Improving a minibinder against a Thermococcus Mrr domain protein

The starting design is a helical minibinder of 93 residues, set against strands and loops of a type IV restriction endonuclease Mrr domain-containing protein from Thermococcus. All structures here are computed, so every effect on binding is a prediction and not a measurement.

Target, possibly one domain of the full protein: MVSHLKRSGWTIREVEKNVYKPNGQQLTEIDIIAEKNGRTVYIECKRSFGDIKPKQILTQAEYAKSKGVRKIYMYYSEDVFSPGQHYRVMEAIRNAKSKFGVDVELVQLTSEFN

Starting binder: QEEEGLTEEERRQRELEKALRKADRIAEALRDVLENDPDYFATKEERRQILEQFFRKYERRLRRDFKNKDGRLDKRTDRQIERYFKYLRKKFQ

Computed backbone of the complex, before any changes:
Amino acid sequence: MVSHLKRSGWTIREVEKNVYKPNGQQLTEIDIIAEKNGRTVYIECKRSFGDIKPKQILTQAEYAKSKGVRKIYMYYSEDVFSPGQHYRVMEAIRNAKSKFGVDVELVQLTSEFN
Amino acid sequence: QEEEGLTEEERRQRELEKALRKADRIAEALRDVLENDPDYFATKEERRQILEQFFRKYERRLRRDFKNKDGRLDKRTDRQIERYFKYLRKKFQ
């Protein structure tokens, strides 16, 4: 039997996943856990860039490392932020890569129609 | 308690509306991921089926999360969720 390599490899594994520490306290929350060709990615969606929390980037990246996940997509719609918050978000993304080896990719949603 | 601006029911309704709008944003993000993945080539129907996986899971999660303290889902809330996900499925078909 010949497999077809051009078919979809994406599966939605979980939505709104709560992640807990060993002591039972919540460590973080992840909007979407998806799988592509046997590799897991996390997807997080915010209404605005200003809603992106640097601490969440780091807690998600730390958890991602512990699960062998190397990619997080951070989507946002509105490009509203302060310079200080922007700096701290970009700093958190750099630290996610340097400390945990996790690539956090920011993507703005700019078109909603087909 | 009512004098403090929002009743508990009003807060719960606002939270539900936020969650429904978030489902819309997640669906848009998923469509973007699927349409722009350089290593993935799928038909429009395959993309729609992946979005349907998300819709089923998220809709089920919201029905679970918005149950009353007695463990039952209020019929008005259930219909609101159902109607919104009908709208989302039509939007992303």

Binder helix 1 lays I26, A29, L30, V33 and L34 across a hydrophobic surface formed by target W10, I12, I32, C45 and Y75. Around this patch, binder K22 forms salt bridges with target E16 and D31, and binder D32 hydrogen bonds to target Y75. The following loop meets target W10 and K36, while helix 2 runs along the target from W10 to E16. All mutations are in the binder, and each candidate is built on, and compared with, the best design so far.

Problem: Binder D32 hydrogen bonds to target Y75 and rests against both it and target L109. With D32->V, how would the binder fare relative to the starting design?

Solution: Likely worse. Valine still reaches target L109 but loses Y75, and binder F54 loses target I12. A side chain unable to hydrogen bond probably makes a poor partner for the tyrosine hydroxyl, and D32 stays.

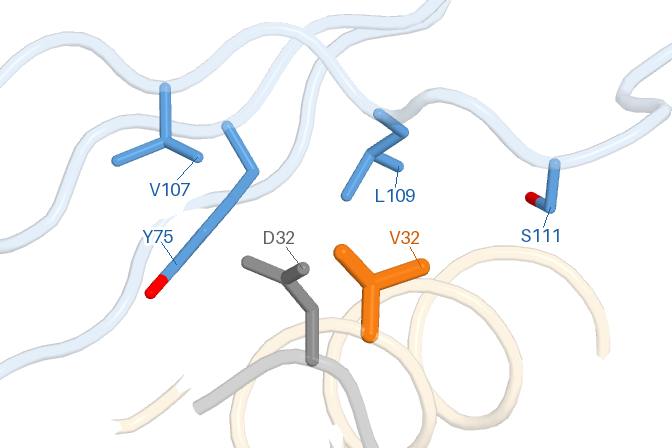
D32->V near target Y75 and L109, with the old side chain gray, the new one orange and target residues blue. Only one of the repeated predictions is pictured each time, with dashes for its possible hydrogen bonds; a bond that most other predictions lack is treated as absent in the text.

Problem: Binder V33 touches target W10 and Y75, while binder R31 only grazes the target's C-terminal tail and binder E46 skims target R7. Is R31->K/V33->T/E46->Y worse at binding?

Solution: No, it is predicted to be about equivalent, and it is not kept. T33 holds target W10 and hydrogen bonds to target Y75, Y46 meets target S8 and the W10 backbone, and K31 has no steady partner. Gains and losses may cancel.

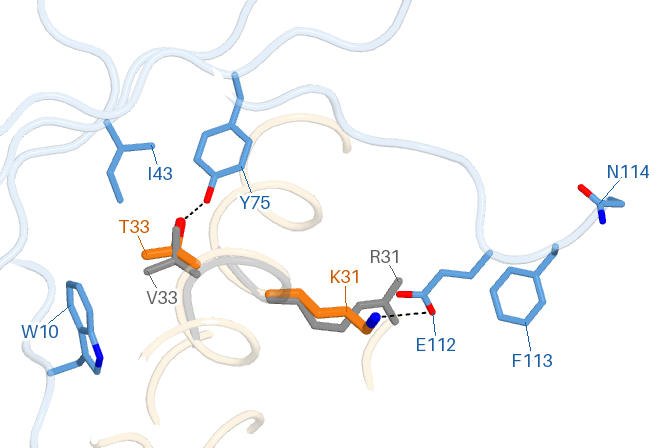
V33->T and R31->K with target W10, Y75, E112, F113 and N114.

Problem: Binder K22 pairs with the target's acidic E16 and D31. True or false: with K22->Q, the binder no longer binds as well.

Solution: False; modelled binding is about the same, and K22 stays. Glutamine hydrogen bonds to target D31 and the backbone of target C45, which may compensate for the lost salt bridges.

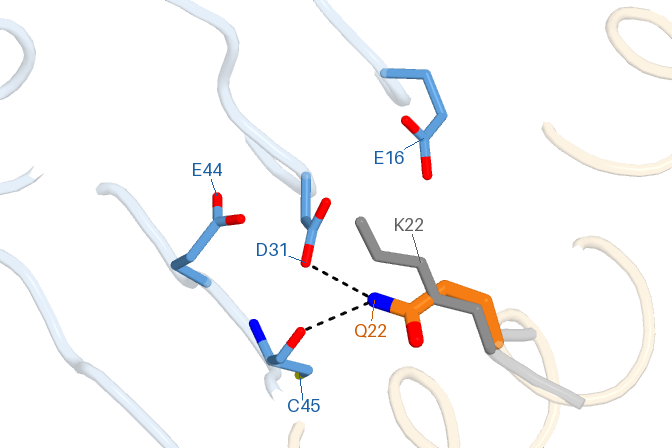
K22->Q beside target E16, D31 and C45.

Problem: Binder E28, on helix 1, lies against target E112. Is E28->A enhancing, neutral or detrimental for affinity?

Solution: Enhancing, by prediction, and A28 is carried forward. Alanine only brushes target L109, while the backbone of binder V33 gains a hydrogen bond to target Y75. Removing a negative charge from beside another glutamate plausibly relieves repulsion, so losing a contact can help.

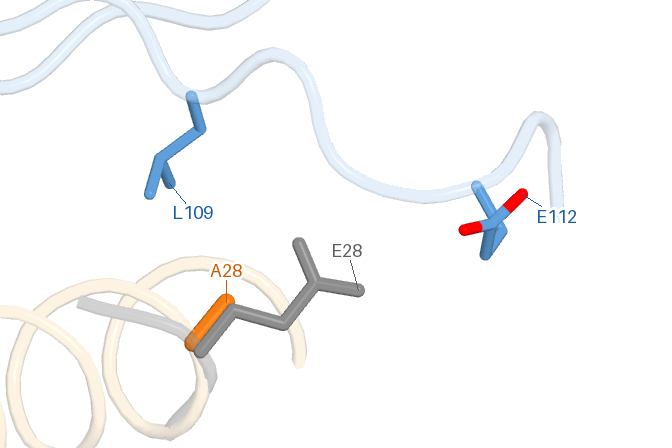
E28->A with target L109 and E112.

Problem: Binder V33 now sits among the rings of target W10, Y73 and Y75. Label V33->L as a gain, a loss or neutral for binding.

Solution: A predicted gain, so L33 joins A28 in the best design so far. Leucine keeps those contacts and also reaches target I43, although binder D37 loses its packing against target K36. The longer side chain appears to fill this hydrophobic pocket more fully.

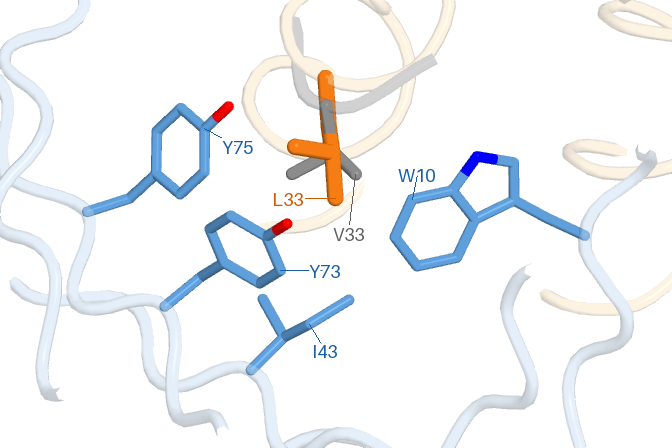
V33->L among target W10, I43, Y73 and Y75.

Problem: Binder I26, on helix 1, covers target I32 and C45. Characterise the effect of I26->A on binding.

Solution: Neutral: computed binding hardly changes, and I26 stays. Alanine scarcely reaches either partner, but binder K22 gains packing against target E16 and binder D39 forms a salt bridge with target K36. Either these compensate or the isoleucine contributes little.

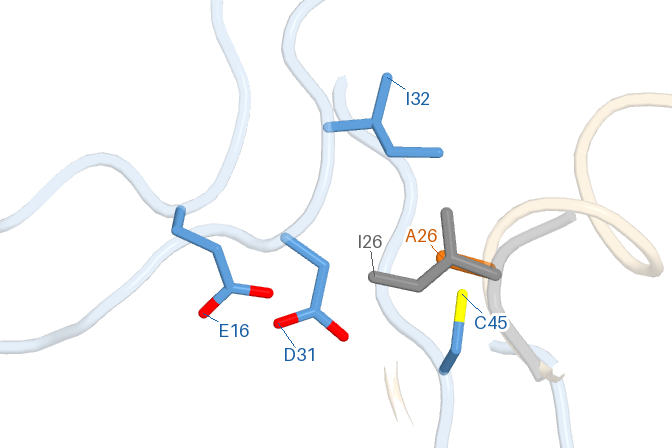
I26->A near target I32 and C45.

Problem: Binder L33 contacts target W10, I43, Y73 and Y75. Were the binder to carry L33->A, how would it fare against the best design so far?

Solution: Likely far worse, so L33 remains. Alanine retains target W10 and the backbone hydrogen bond to target Y75, but loses the rest of the packing. The order of leucine over valine over alanine suggests that filling this pocket matters greatly.

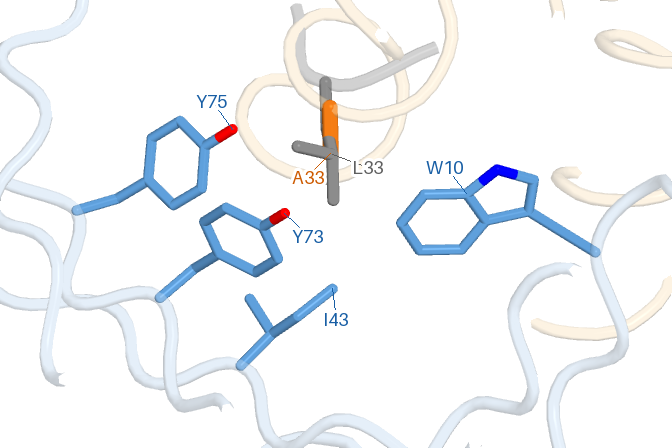
L33->A among target W10, I43, Y73 and Y75.

Problem: Binder K22 bridges target E16 and D31, binder R31 grazes target F113, and binder F54 on helix 2 presses against target V15 and I32. Is K22->N/R31->Y/F54->L worse at binding?

Solution: Yes, it is predicted to be far worse and is dropped. N22 loses the salt bridges, Y31 settles against target F113, and L54 exchanges target V15 for I12. Asparagine may be too short for the hydrogen bonds glutamine makes, and losing the F54 ring may hurt too, but neither effect is isolated.

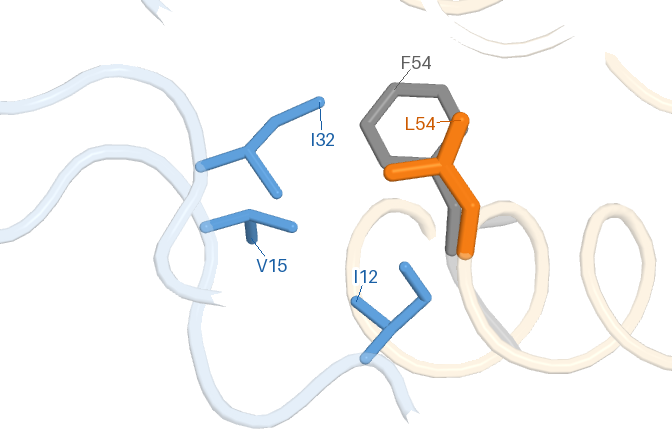
F54->L with target I12, V15 and I32.

Problem: Binder A29, on helix 1, lies against target Y75. True or false: with A29->I, the binder no longer binds as well.

Solution: True, it is expected to bind less well, and A29 stays. Isoleucine keeps target Y75 and adds target C45, so the contacts alone do not explain the loss. A bulky, branched side chain may crowd a place where the helix runs close to the target.

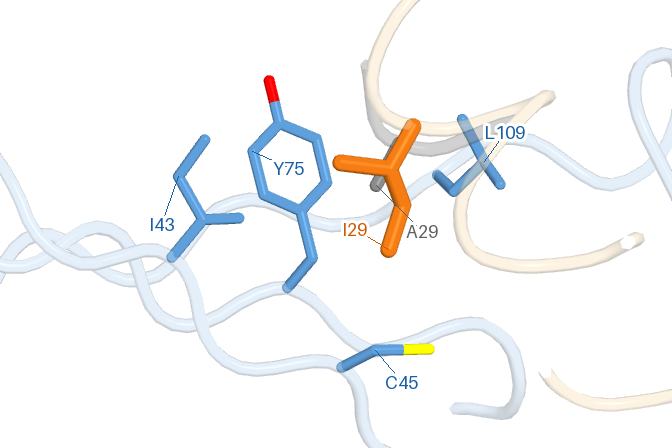
A29->I near target I43, C45, Y75 and L109.

Problem: Binder R61, on helix 2, hydrogen bonds to the backbone of target V15 and E16. Classify R61->Q as enhancing, neutral or detrimental.

Solution: Neutral in the model, and it is not adopted. Glutamine gives up those bonds and leans on target V15. Water may satisfy that backbone about as well as arginine does.

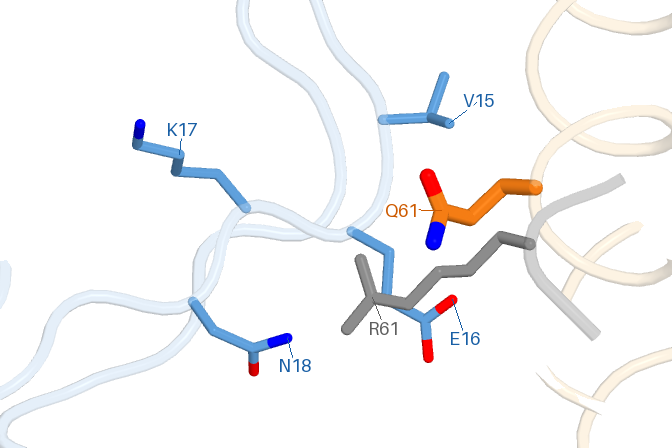
R61->Q beside target V15 and E16.

Problem: Binder R31 makes only glancing contact with target F113. Label R31->M as a gain, a loss or neutral.

Solution: Neutral for predicted binding, so R31 stays. Methionine lies against the target's F113 ring and binder D39 pairs with target K36, but these additions seem to be worth little.

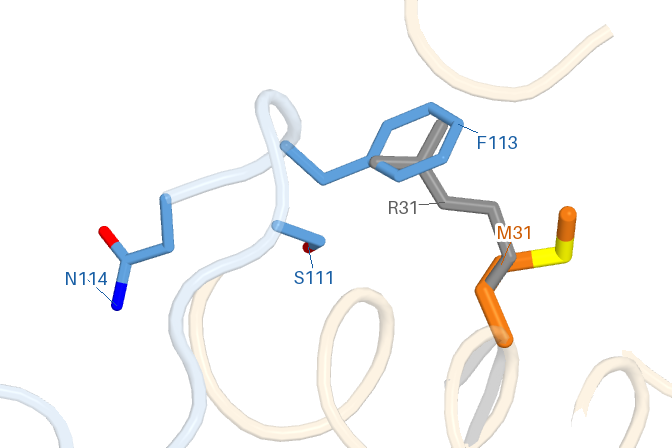
R31->M with target S111, F113 and N114.

Problem: Binder I50, on helix 2, rests on target W10 and I12. Characterise the effect of I50->A.

Solution: Neutral: modelled binding is essentially unaltered, and I50 stays. Alanine nearly loses both partners, which suggests that this packing matters much less than that of binder L33.

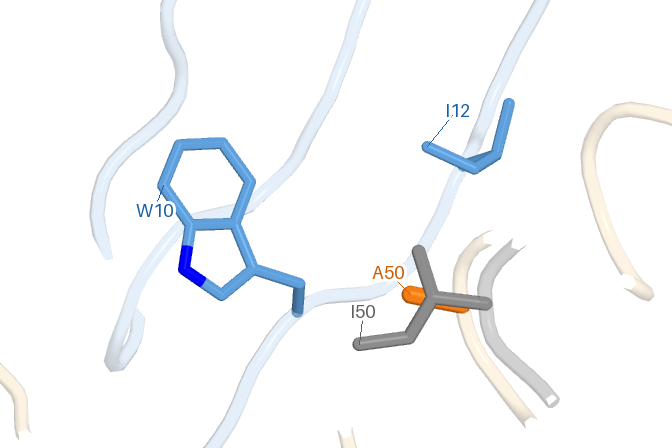
I50->A near target W10 and I12.

Problem: Binder L30 touches target I12, binder D32 engages target Y75 and L109, and binder Q53 hydrogen bonds to the target's I12 backbone. How would the binder fare with L30->F/D32->G/Q53->P?

Solution: Likely far worse, and the candidate is discarded. F30 adds target W10, but the hydrogen bonds from positions 32 and 53 vanish, and binder L33, I50 and F54 each lose some packing. Glycine and proline both tend to destabilise helices, which may contribute, though no single mutation can be blamed.

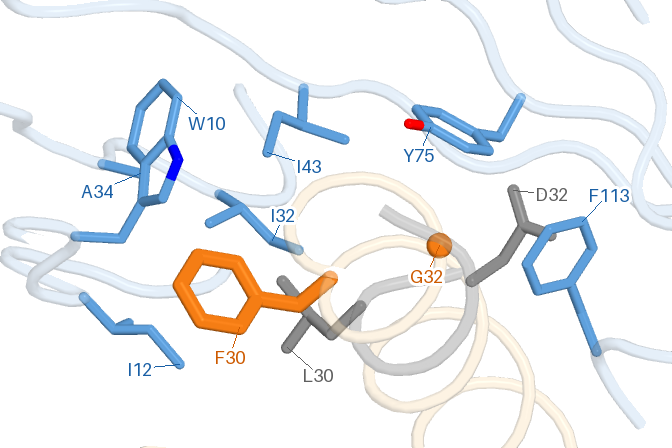
L30->F and D32->G with target W10, I12, Y75 and F113.

Problem: Binder E46, on helix 2, now lies against target R7. Is E46->G worse at binding than the best design so far?

Solution: No, it is computed to be roughly equivalent, and E46 stays. Glycine makes no lasting contact, so the interaction with target R7 appears dispensable.

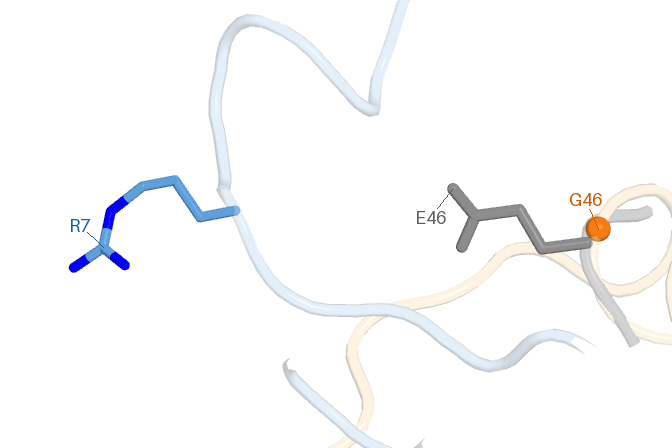
E46->G beside target R7.

Problem: Binder L34 touches target W10, while binder D24 on helix 1 and K91 on helix 3 have no steady target partner. True or false: with D24->G/L34->V/K91->A, the binder no longer binds as well.

Solution: False; it is predicted to bind better, and all three mutations are carried forward. V34 keeps target W10. Binder A91 and Y87 now close against target F113, which G24 brushes, and binder Q53 gains a hydrogen bond to the target's W10 backbone. Removing charged side chains may make room for the target's F113 ring, but the credit belongs to the set.

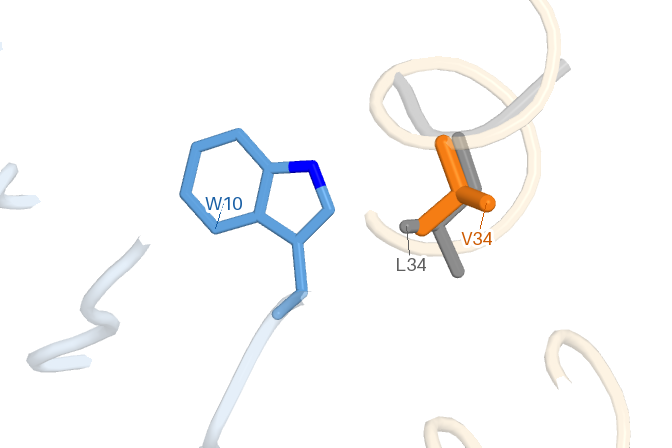
L34->V beside target W10.

Problem: Binder A28 skims target L109 and S111, binder A29 meets target Y75, and binder L33 nestles among target W10, I43 and Y73. Classify A28->R/A29->I/L33->Y as enhancing, neutral or detrimental.

Solution: Strongly detrimental to predicted affinity, so it is rejected. R28 hydrogen bonds to target S111, and both R28 and I29 add packing. However, binder positions 32 and 33 lose their hydrogen bonds to target Y75, and binder R31 loses a salt bridge to target E112. The added bulk may push helix 1 out of place, consistent with the earlier result for A29->I alone.

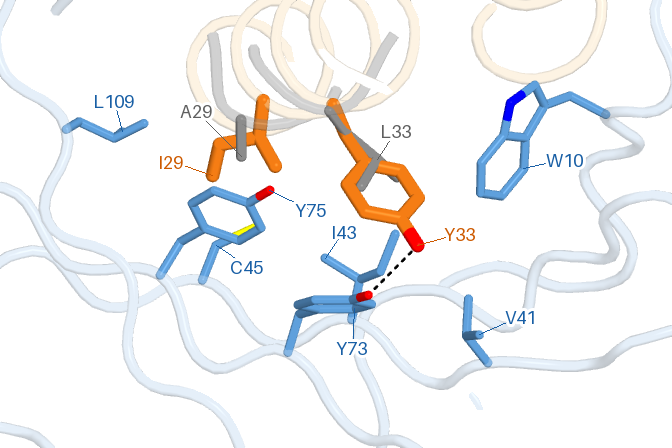
L33->Y and A29->I with target W10, I43, C45, Y73 and Y75.

Problem: Binder R21, on helix 1, only just reaches target F113. Label R21->K as a gain, a loss or neutral.

Solution: Neutral by prediction, and R21 stays. Lysine makes the same marginal contact with the same charge, which probably explains why so little changes.

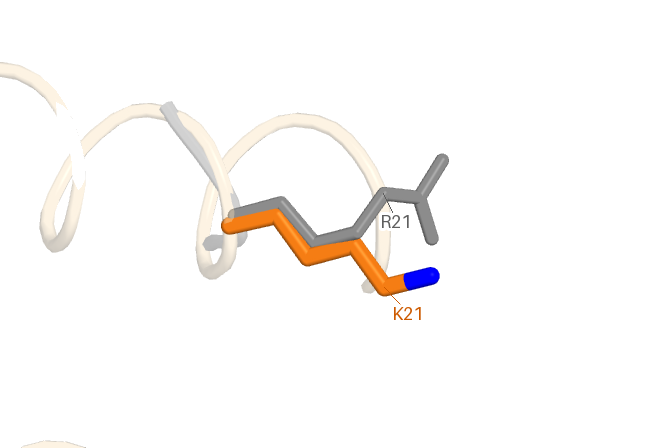
R21->K, with no target residue near enough to be drawn.

The best design overall carries D24->G/E28->A/V33->L/L34->V/K91->A. It is predicted to bind far better than the start, and its interface is modelled with confidence.

Final binder: QEEEGLTEEERRQRELEKALRKAGRIAAALRDLVENDPDYFATKEERRQILEQFFRKYERRLRRDFKNKDGRLDKRTDRQIERYFKYLRKAFQ

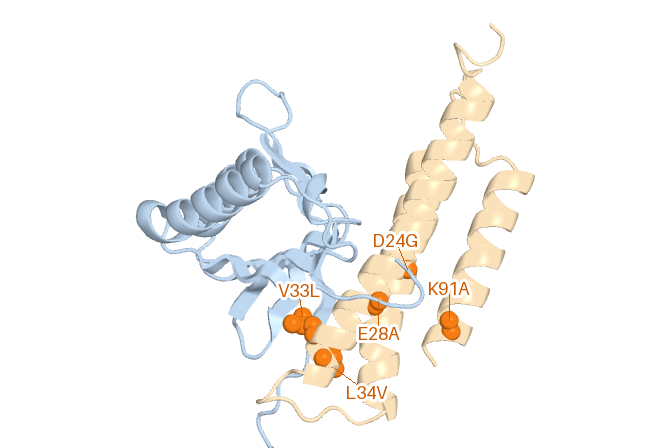
The final complex, with the target pale blue, the binder pale orange and side chains that differ from the start shown as orange spheres.

The predictions favor a binder anchored by helix 1. They prefer leucine at position 33 for the pocket of target W10, I43 and Y73, aspartate at 32 to hydrogen bond with target Y75, and small alanines at 28 and 29. They also favor G24, V34 and A91 as a set, with helix 3 gathering Y87, L88, A91 and F92 around target F113. Binder K22 and F54 are sensible to retain, although glutamine is tolerated at 22 and F54 is never tested alone. Binder positions 21, 26, 31, 46, 50 and 61 each accept the single substitution tried.

The same predictions argue against an acid at binder position 28 beside target E112, an underfilled pocket at 33, bulk at 29 and loss of the hydrogen bond from 32. Less directly, they discourage tyrosine at 33 and helix-disrupting residues at 32 and 53, each seen only alongside other mutations.